A tryptophan on a loop, with a phenylalanine and glutamates nearby, marked this binding site on the [ribosomal protein bS18]-alanine N-acetyltransferase of a Clostridia bacterium. All structures and binding effects described here were computed, not measured.

Target sequence: MIQTVPFAPEHAVKAAALERICFSAPWSETELLASSALPNAIYISALCDGEFSGYAGMYTVQDEGEINNIAVFPDLRRRGVGGALVRALCDAGRAAGLRRLTLEVRASNGAALSLYEKNGFYRVGLRRGYYTAPKEDAVLLDKDL

Starting design, a 92-residue minibinder: MDIGEEFFNEFLELLRELKREFPDSPIFADKGYYRRLMRALALFMADPSPEKEERVLSLLERLKEVDPEYAERLIRQFREYIEDLSEYYRSQ

Predicted starting complex, target first:
């Protein structure tokens, strides 16, 4: 059973572990707590059978949300955790009065593109050479709330 | 405290404008710079210090390679926030 809840201090240890798996410059427990507490931050944790399995975060700017993080432990990625996080960000965005969510994805990341499109995101553009190591285009996606 | 929220709202608005005007700038690739800036800003806003202030300013200075005018506006907003914090604590 997958549940989503607001990101909370008790999630920070495992979220920091996830950062070390997912990012070359991972955030520490302290940095995650500080970042999730920024004004206009909306951070959400996913629990799979009561266990922290991933998190997502966005910052609101006027009436839009800019999704900056969605991370799921690799061995849990095929269990619907990512979709649950996307839907929870959408629900939180509606509750906050946002009209749109935006994000970027590597053009080669078919799984992520499929996930977002199944959840109502649509392609709005392409940024050539946006990503590095390796160099790659980004697909830009929006969702109207 | 409203001055932090006002600052952060205006700061993010201006940063979004910069990213939209210069979408192909390499500094925005892989979210590496963005994550470093948000991390530095979060740490400063939670517990201000001269070292954290300088870290934020150093990262904002790099935005001059994208556009000097936007960079100076972002730097000015951050410095105004610092001034507001200083005045607030002196008046307590």
């Amino acid at each position: 059973m997958i549940q989503t809840v607001p990101f909370a201090p008790e999630h920070a240890v495992k979220a920091a572990a996830l950062e070390r798996i997912c990012f070359s410059a991972p955030w520490s427990e302290t940095e995650l707590l500080a970042s999730s507490a920024l004004p206009n931050a909306i951070y959400i944790s996913a629990l799979c059978d009561g266990e922290f399995s991933g998190y997502a975060g966005m910052y609101t700017v006027q009436d839009e949300g800019e999704i900056n993080n969605i991370a799921v432990f690799p061995d849990l990625r095929r269990r619907g955790v990512g979709g649950a996080l996307v839907r929870a960000l959408c629900d939180a965005g509606r509750a906050a009065g946002l009209r749109r969510l935006t994000l970027e994805v590597r053009a080669s990341n078919g799984a992520a593109l499929s996930l977002y499109e199944k959840n109502g995101f649509y392609r709005v553009g392409l940024r050539r050479g946006y990503y590095t190591a390796p160099k790659e285009d980004a697909v830009l996606l929006d969702k109207d709330l | 405290m409203d001055i932090g929220e006002e600052f952060f709202n205006e700061f993010l608005e201006l940063l979004r404008e910069l990213k939209r005007e210069f979408p192909d700038s390499p500094i925005f690739a892989d979210k590496g710079y963005y994550r470093r800036l948000m991390r530095a800003l979060a740490l400063f806003m939670a517990d201000p210090s001269p070292e954290k202030e300088e870290r934020v300013l150093s990262l904002l200075e790099r935005l001059k390679e994208v556009d000097p005018e936007y960079a100076e506006r972002l730097i000015r907003q951050f410095r105004e926030y610092i001034e507001d914090l200083s005045e607030y604590y002196r008046s307590q």

The binder met the target with two helices and the loop between them. Each mutant was made from, and compared with, the working design, meaning the best design so far.

For the binder carrying K31G, the predicted association was disfavored relative to the starting design. The binder's loop residue Lys31 had formed a hydrogen bond to the backbone of target Ile67 and a salt bridge with target Glu104. Glycine, having no side chain, kept neither, which probably explains the loss.

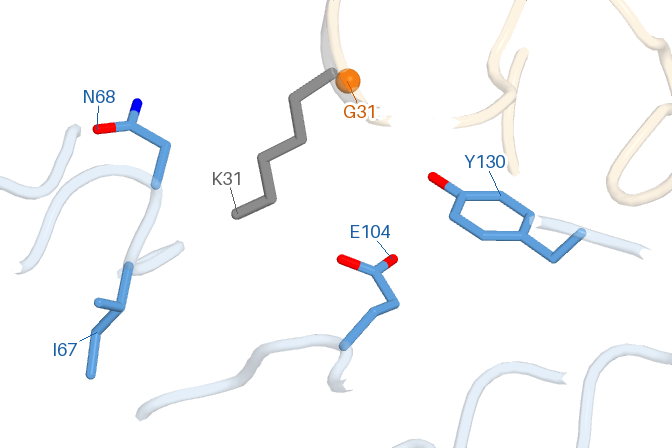
K31G near target Ile67, Asn68 and Glu104, with the old side chain in gray, the new residue in orange and target residues in blue. Throughout, dashed lines are the polar contacts of just the one model drawn; the text follows the consensus of the predictions, so the two can differ.

With R20Y+D30M, the binder was expected to bind far less tightly. Arg20, on its first helix, had paired with target Glu64, while Asp30, in its loop, had rested against target Tyr131 and hydrogen-bonded to Thr132. Both charges were removed, and the mutant could not be placed reliably on the target, so neither substitution could be blamed individually.

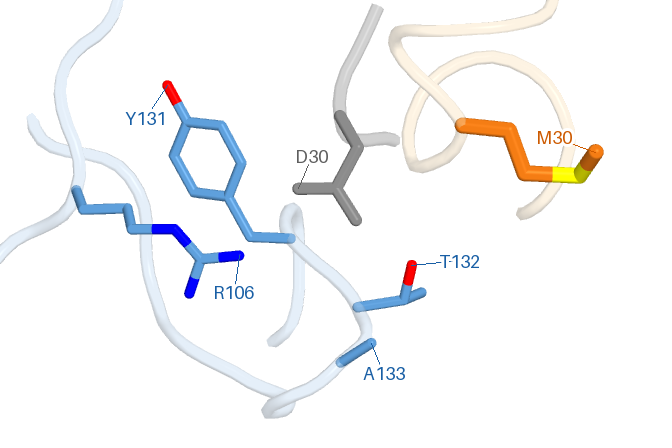
D30M, overlaid on the earlier design's pose, near target Tyr131 and Thr132.

The R35G mutant showed greatly reduced binding in the prediction. From the binder's second helix, Arg35 had lain against target Phe23 and Trp27, formed a salt bridge with Glu19 and hydrogen-bonded to Asn69. Arginine suits such a mixed aromatic and acidic patch because it carries a flat, charged group on a long aliphatic stem. Glycine offers neither and can also destabilize a helix; no dependable binding pose emerged.

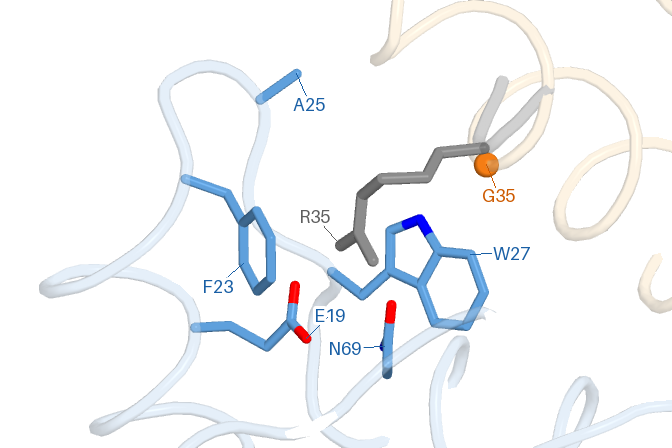
R35G, overlaid on the earlier design's pose, near target Glu19, Phe23, Trp27 and Asn69.

The E5Q+R39H mutant lost predicted affinity. On the binder's first helix, Gln5 kept the contact with target Pro39 and added a hydrogen bond to Asn40. On the second, His39 still reached target Glu31 but gave up arginine's salt bridge there and its packing against Trp27. The link from binder Lys31 to target Glu104 also disappeared, as did that from binder Arg35 to target Phe23. These losses may have outweighed the gains, although the two substitutions were not separated.

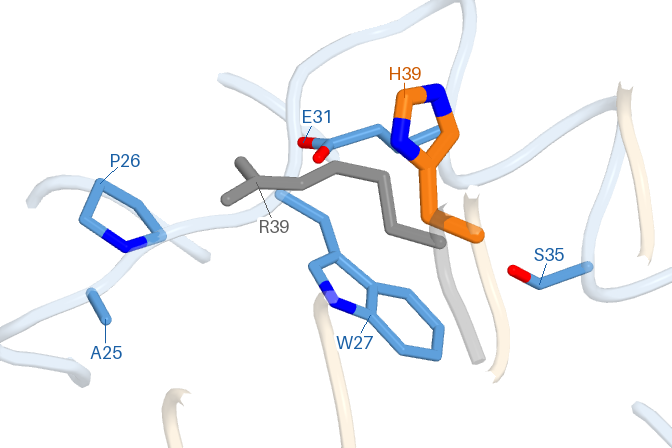
R39H near target Trp27 and Glu31.

With L43F in the binder, the modelled association was less favorable than for the working design. Leu43, on the second helix, had touched target Glu31, and the larger phenylalanine reached Thr30 as well. The extra contact did not explain the decline, though an aromatic ring may be a poor match for these polar neighbors.

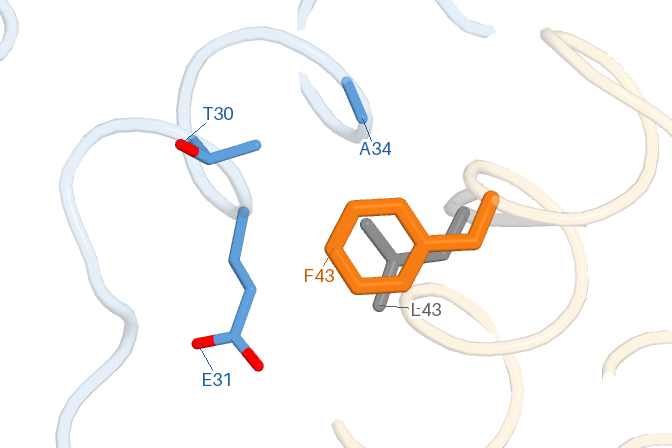
L43F near target Thr30, Glu31 and Ala34.

With D30N, weaker binding was expected. Asparagine resembles aspartate without the charge, and it preserved the loop's contacts with target Tyr131 and Thr132. However, the neighboring binder Lys31 lost its salt bridge with target Glu104, suggesting that the aspartate had helped to position the lysine.

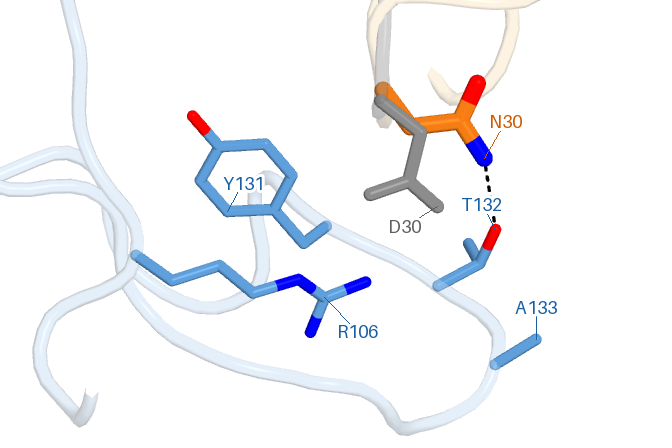
D30N near target Arg106, Tyr131 and Thr132.

The R35L mutant showed a large drop in computed binding. Leucine still lay against target Trp27, but the contacts with Glu19, Phe23 and Asn69 were gone. The binder's first helix also shifted its contacts: Lys19 gained a salt bridge with target Glu104, while Arg20 lost its own with target Glu64. A short hydrophobic side chain apparently could not do arginine's work.

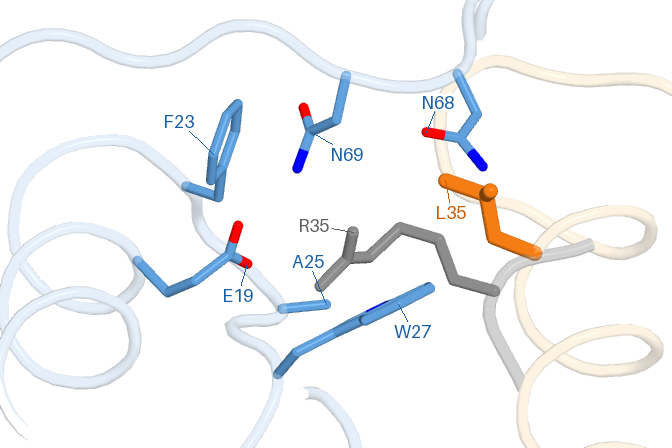
R35L near target Glu19, Phe23, Trp27 and Asn69.

The A29R+M45Y mutant gained a great deal of predicted affinity and became the working design. In the binder's loop, Ala29 had only grazed the target, whereas Arg29 lay against target Tyr130. On the second helix, Tyr45 covered target Leu38 as well as the Pro39 that methionine had touched. Arginine stacks well on aromatic rings, and tyrosine offers a broad face to leucine and proline, so either or both could have contributed. Binder Leu12 also gained contact with target Asn40, while binder Arg16 lost its hydrogen bond to target Gln62.

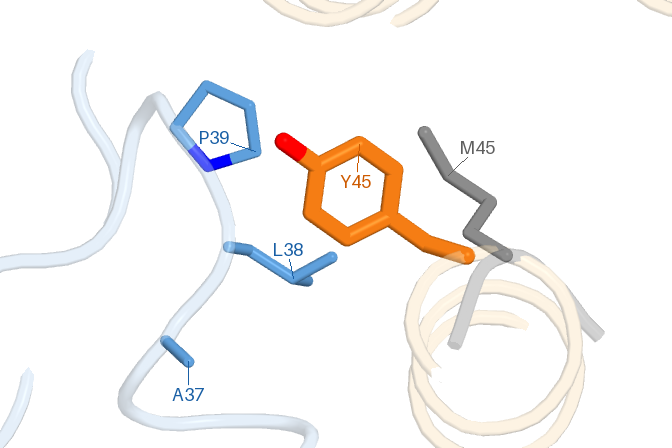
M45Y near target Ala37, Leu38 and Pro39.

For the binder carrying L12Y, association was computed to be less favorable than for this new working design. Leu12, on the first helix, had touched target Asn40 and Val61; tyrosine kept these and added Tyr59. Binder Arg16 even regained its bond to target Gln62. The contacts gave no reason for the decline, although the ring may have been too bulky.

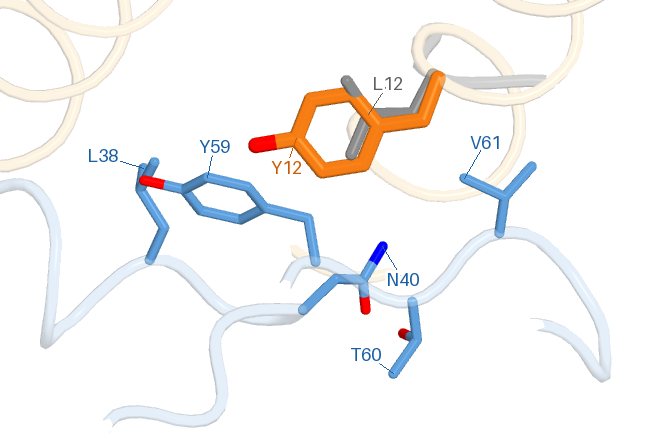
L12Y near target Asn40, Tyr59 and Val61.

With R39E, the binder was expected to bind about as tightly as before. Glutamate kept the packing against target Trp27 and Glu31, but replaced the salt bridge to Glu31 with a close approach of like charges. That this was tolerated suggested that packing mattered more than charge at binder position 39.

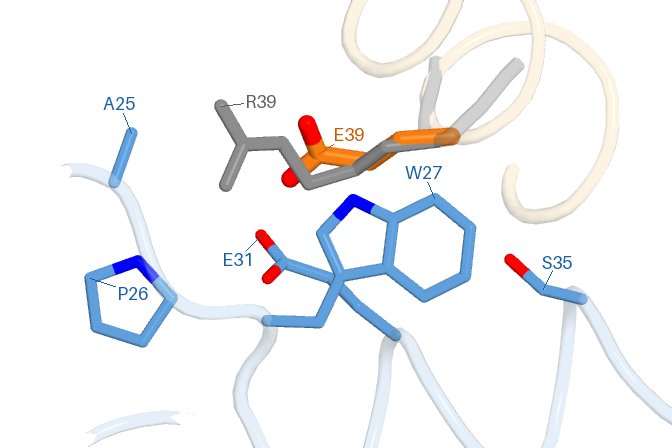
R39E near target Trp27 and Glu31.

The F28T mutant showed reduced binding in the model. Neither side chain at this binder loop position made much contact with the target, but the neighbors rearranged. Binder Arg29 and Asp30 lost contacts with target Tyr130 and Tyr131, which binder Lys31 took up instead. Phe28 therefore seemed to matter by shaping the loop.

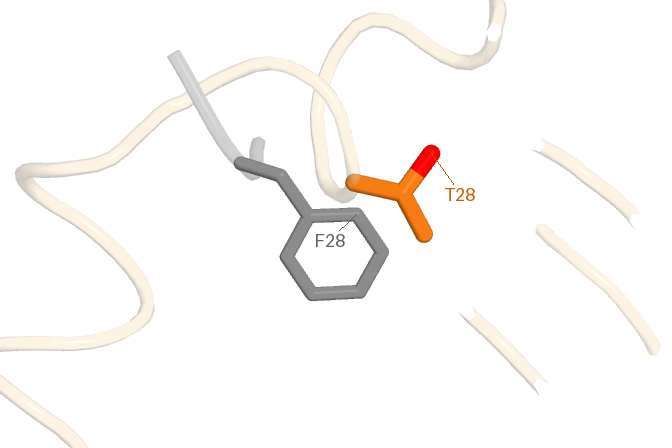
F28T, with no target residue close enough to be drawn.

The R36E mutant gained predicted affinity and was carried forward as the working design, together with A29R+M45Y. Neither arginine nor glutamate at this second-helix position touched the target consistently, so direct contacts did not explain the gain. One possibility was relief of repulsion among the binder's own arginines on that helix.

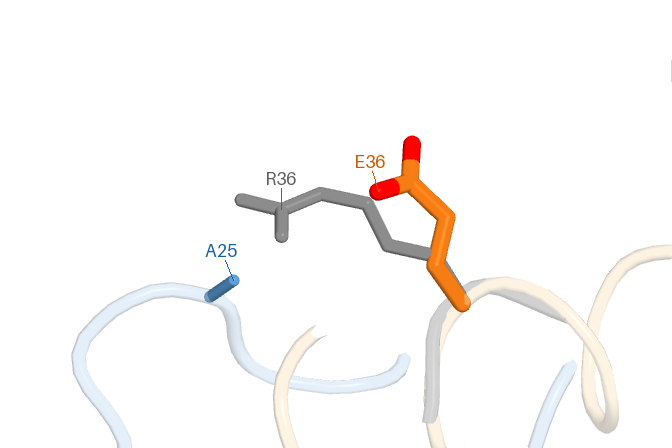
R36E near target Ala25.

For the binder carrying P23A+R39K, the predicted association was on par with the working design, which was retained. Binder Pro23, in the loop, had only brushed target Arg127, while Ala23 made a backbone hydrogen bond to it. Lys39 kept the packing on target Trp27 and the salt bridge with Glu31, but lacked the hydrogen bond that arginine now made to the backbone of target Pro26.

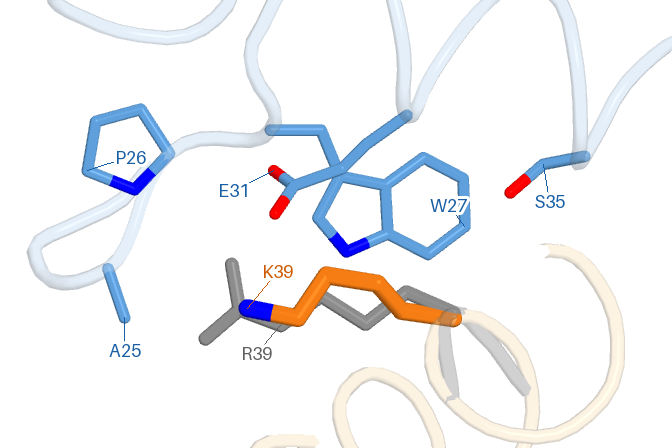
R39K near target Pro26, Trp27 and Glu31.

With L12M, essentially equal binding was expected, and the substitution was not kept. Leucine in the current working design touched target Asn40; methionine leaned on Val61 instead, while binder Phe8 picked up Asn40. A flexible side chain of similar size seemed simply to redistribute the packing.

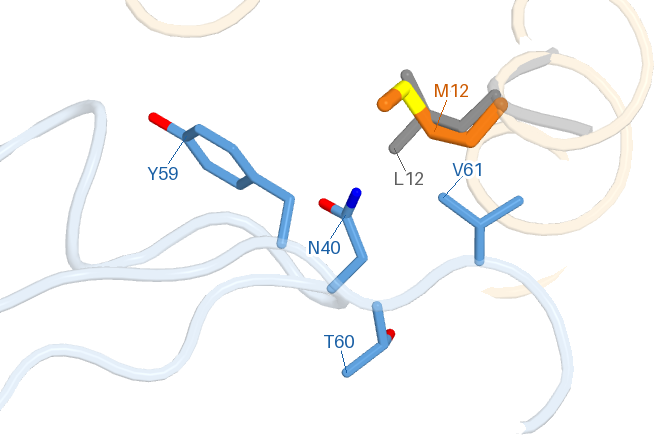
L12M near target Asn40 and Val61.

The R35L mutant, now made in the updated working design, showed reduced predicted binding. Leucine again retained target Trp27 while losing Glu19 and Phe23, and binder Lys31 lost a hydrogen bond to the backbone of target Asn68. The penalty was smaller than before, but the intervening substitutions had not made the arginine dispensable.

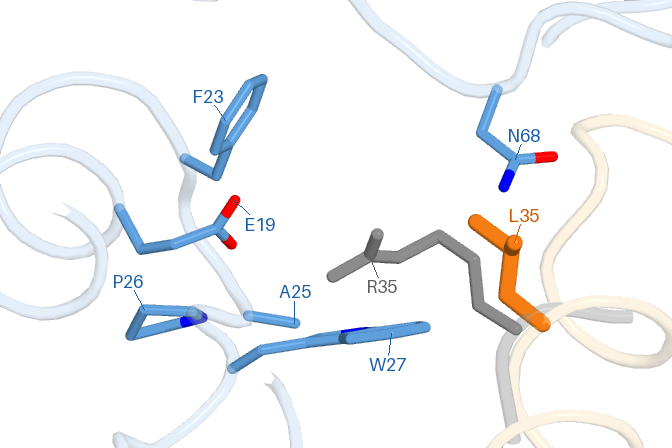
R35L near target Glu19, Phe23, Trp27 and Asn68.

The R39K mutant kept its predicted affinity, leaving the working design in place. Lysine again preserved the contacts with target Trp27 and Glu31 and lost the bond to the Pro26 backbone. Tested alone, it indicated that this hydrogen bond contributed little.

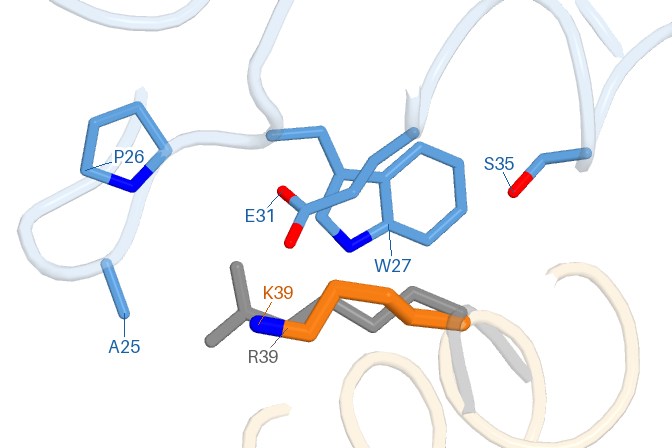
R39K near target Pro26, Trp27 and Glu31.

For the binder carrying R20K+R35I, the modelled association was strongly disfavored. Lys20, though still positive, did not maintain the salt bridge with target Glu64, and Ile35 kept only target Trp27. Binder Lys19 also parted from target Glu66, and binder Arg29 from target Tyr130. The earlier mutants made position 35 a likely cause, but the share of R20K remained unknown.

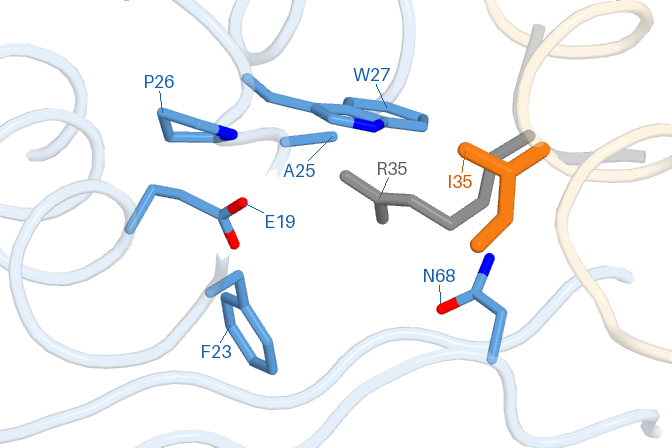
R35I near target Glu19, Phe23 and Trp27.

The best design overall carried A29R+R36E+M45Y. It was predicted to bind far better than the starting design, and its interface was modelled with confidence.

Final design: MDIGEEFFNEFLELLRELKREFPDSPIFRDKGYYRELMRALALFYADPSPEKEERVLSLLERLKEVDPEYAERLIRQFREYIEDLSEYYRSQ

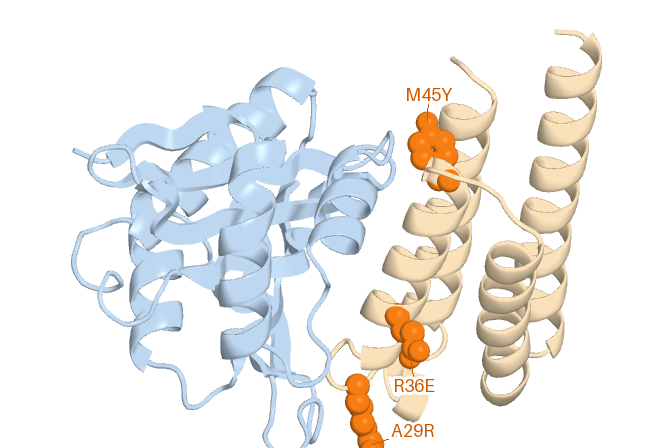
The whole final complex, with the target in pale blue, the binder in pale orange and the side chains that differ from the start as orange spheres.

Above all, the predictions favored arginine at binder position 35, spanning target Glu19, Phe23 and Trp27; glycine and shorter hydrophobic side chains were best avoided there. In the binder's loop they favored Lys31 for target Glu104 and the nearby backbone, an acidic Asp30 beside target Tyr131 and Thr132, and Phe28 as apparent support. Arg29 against target Tyr130 and Tyr45 over target Leu38 and Pro39 were favored as a pair, and glutamate was preferred to arginine at binder position 36.

The binder's first helix presented Arg16, Lys19 and Arg20 to the acidic target Glu64 and Glu66, though none was tested alone. Binder position 39 accepted long side chains of either charge that reached target Trp27, and position 12 accepted leucine or methionine. Aromatic rings at binder positions 12 and 43 were disfavored, even though they touched more of the target.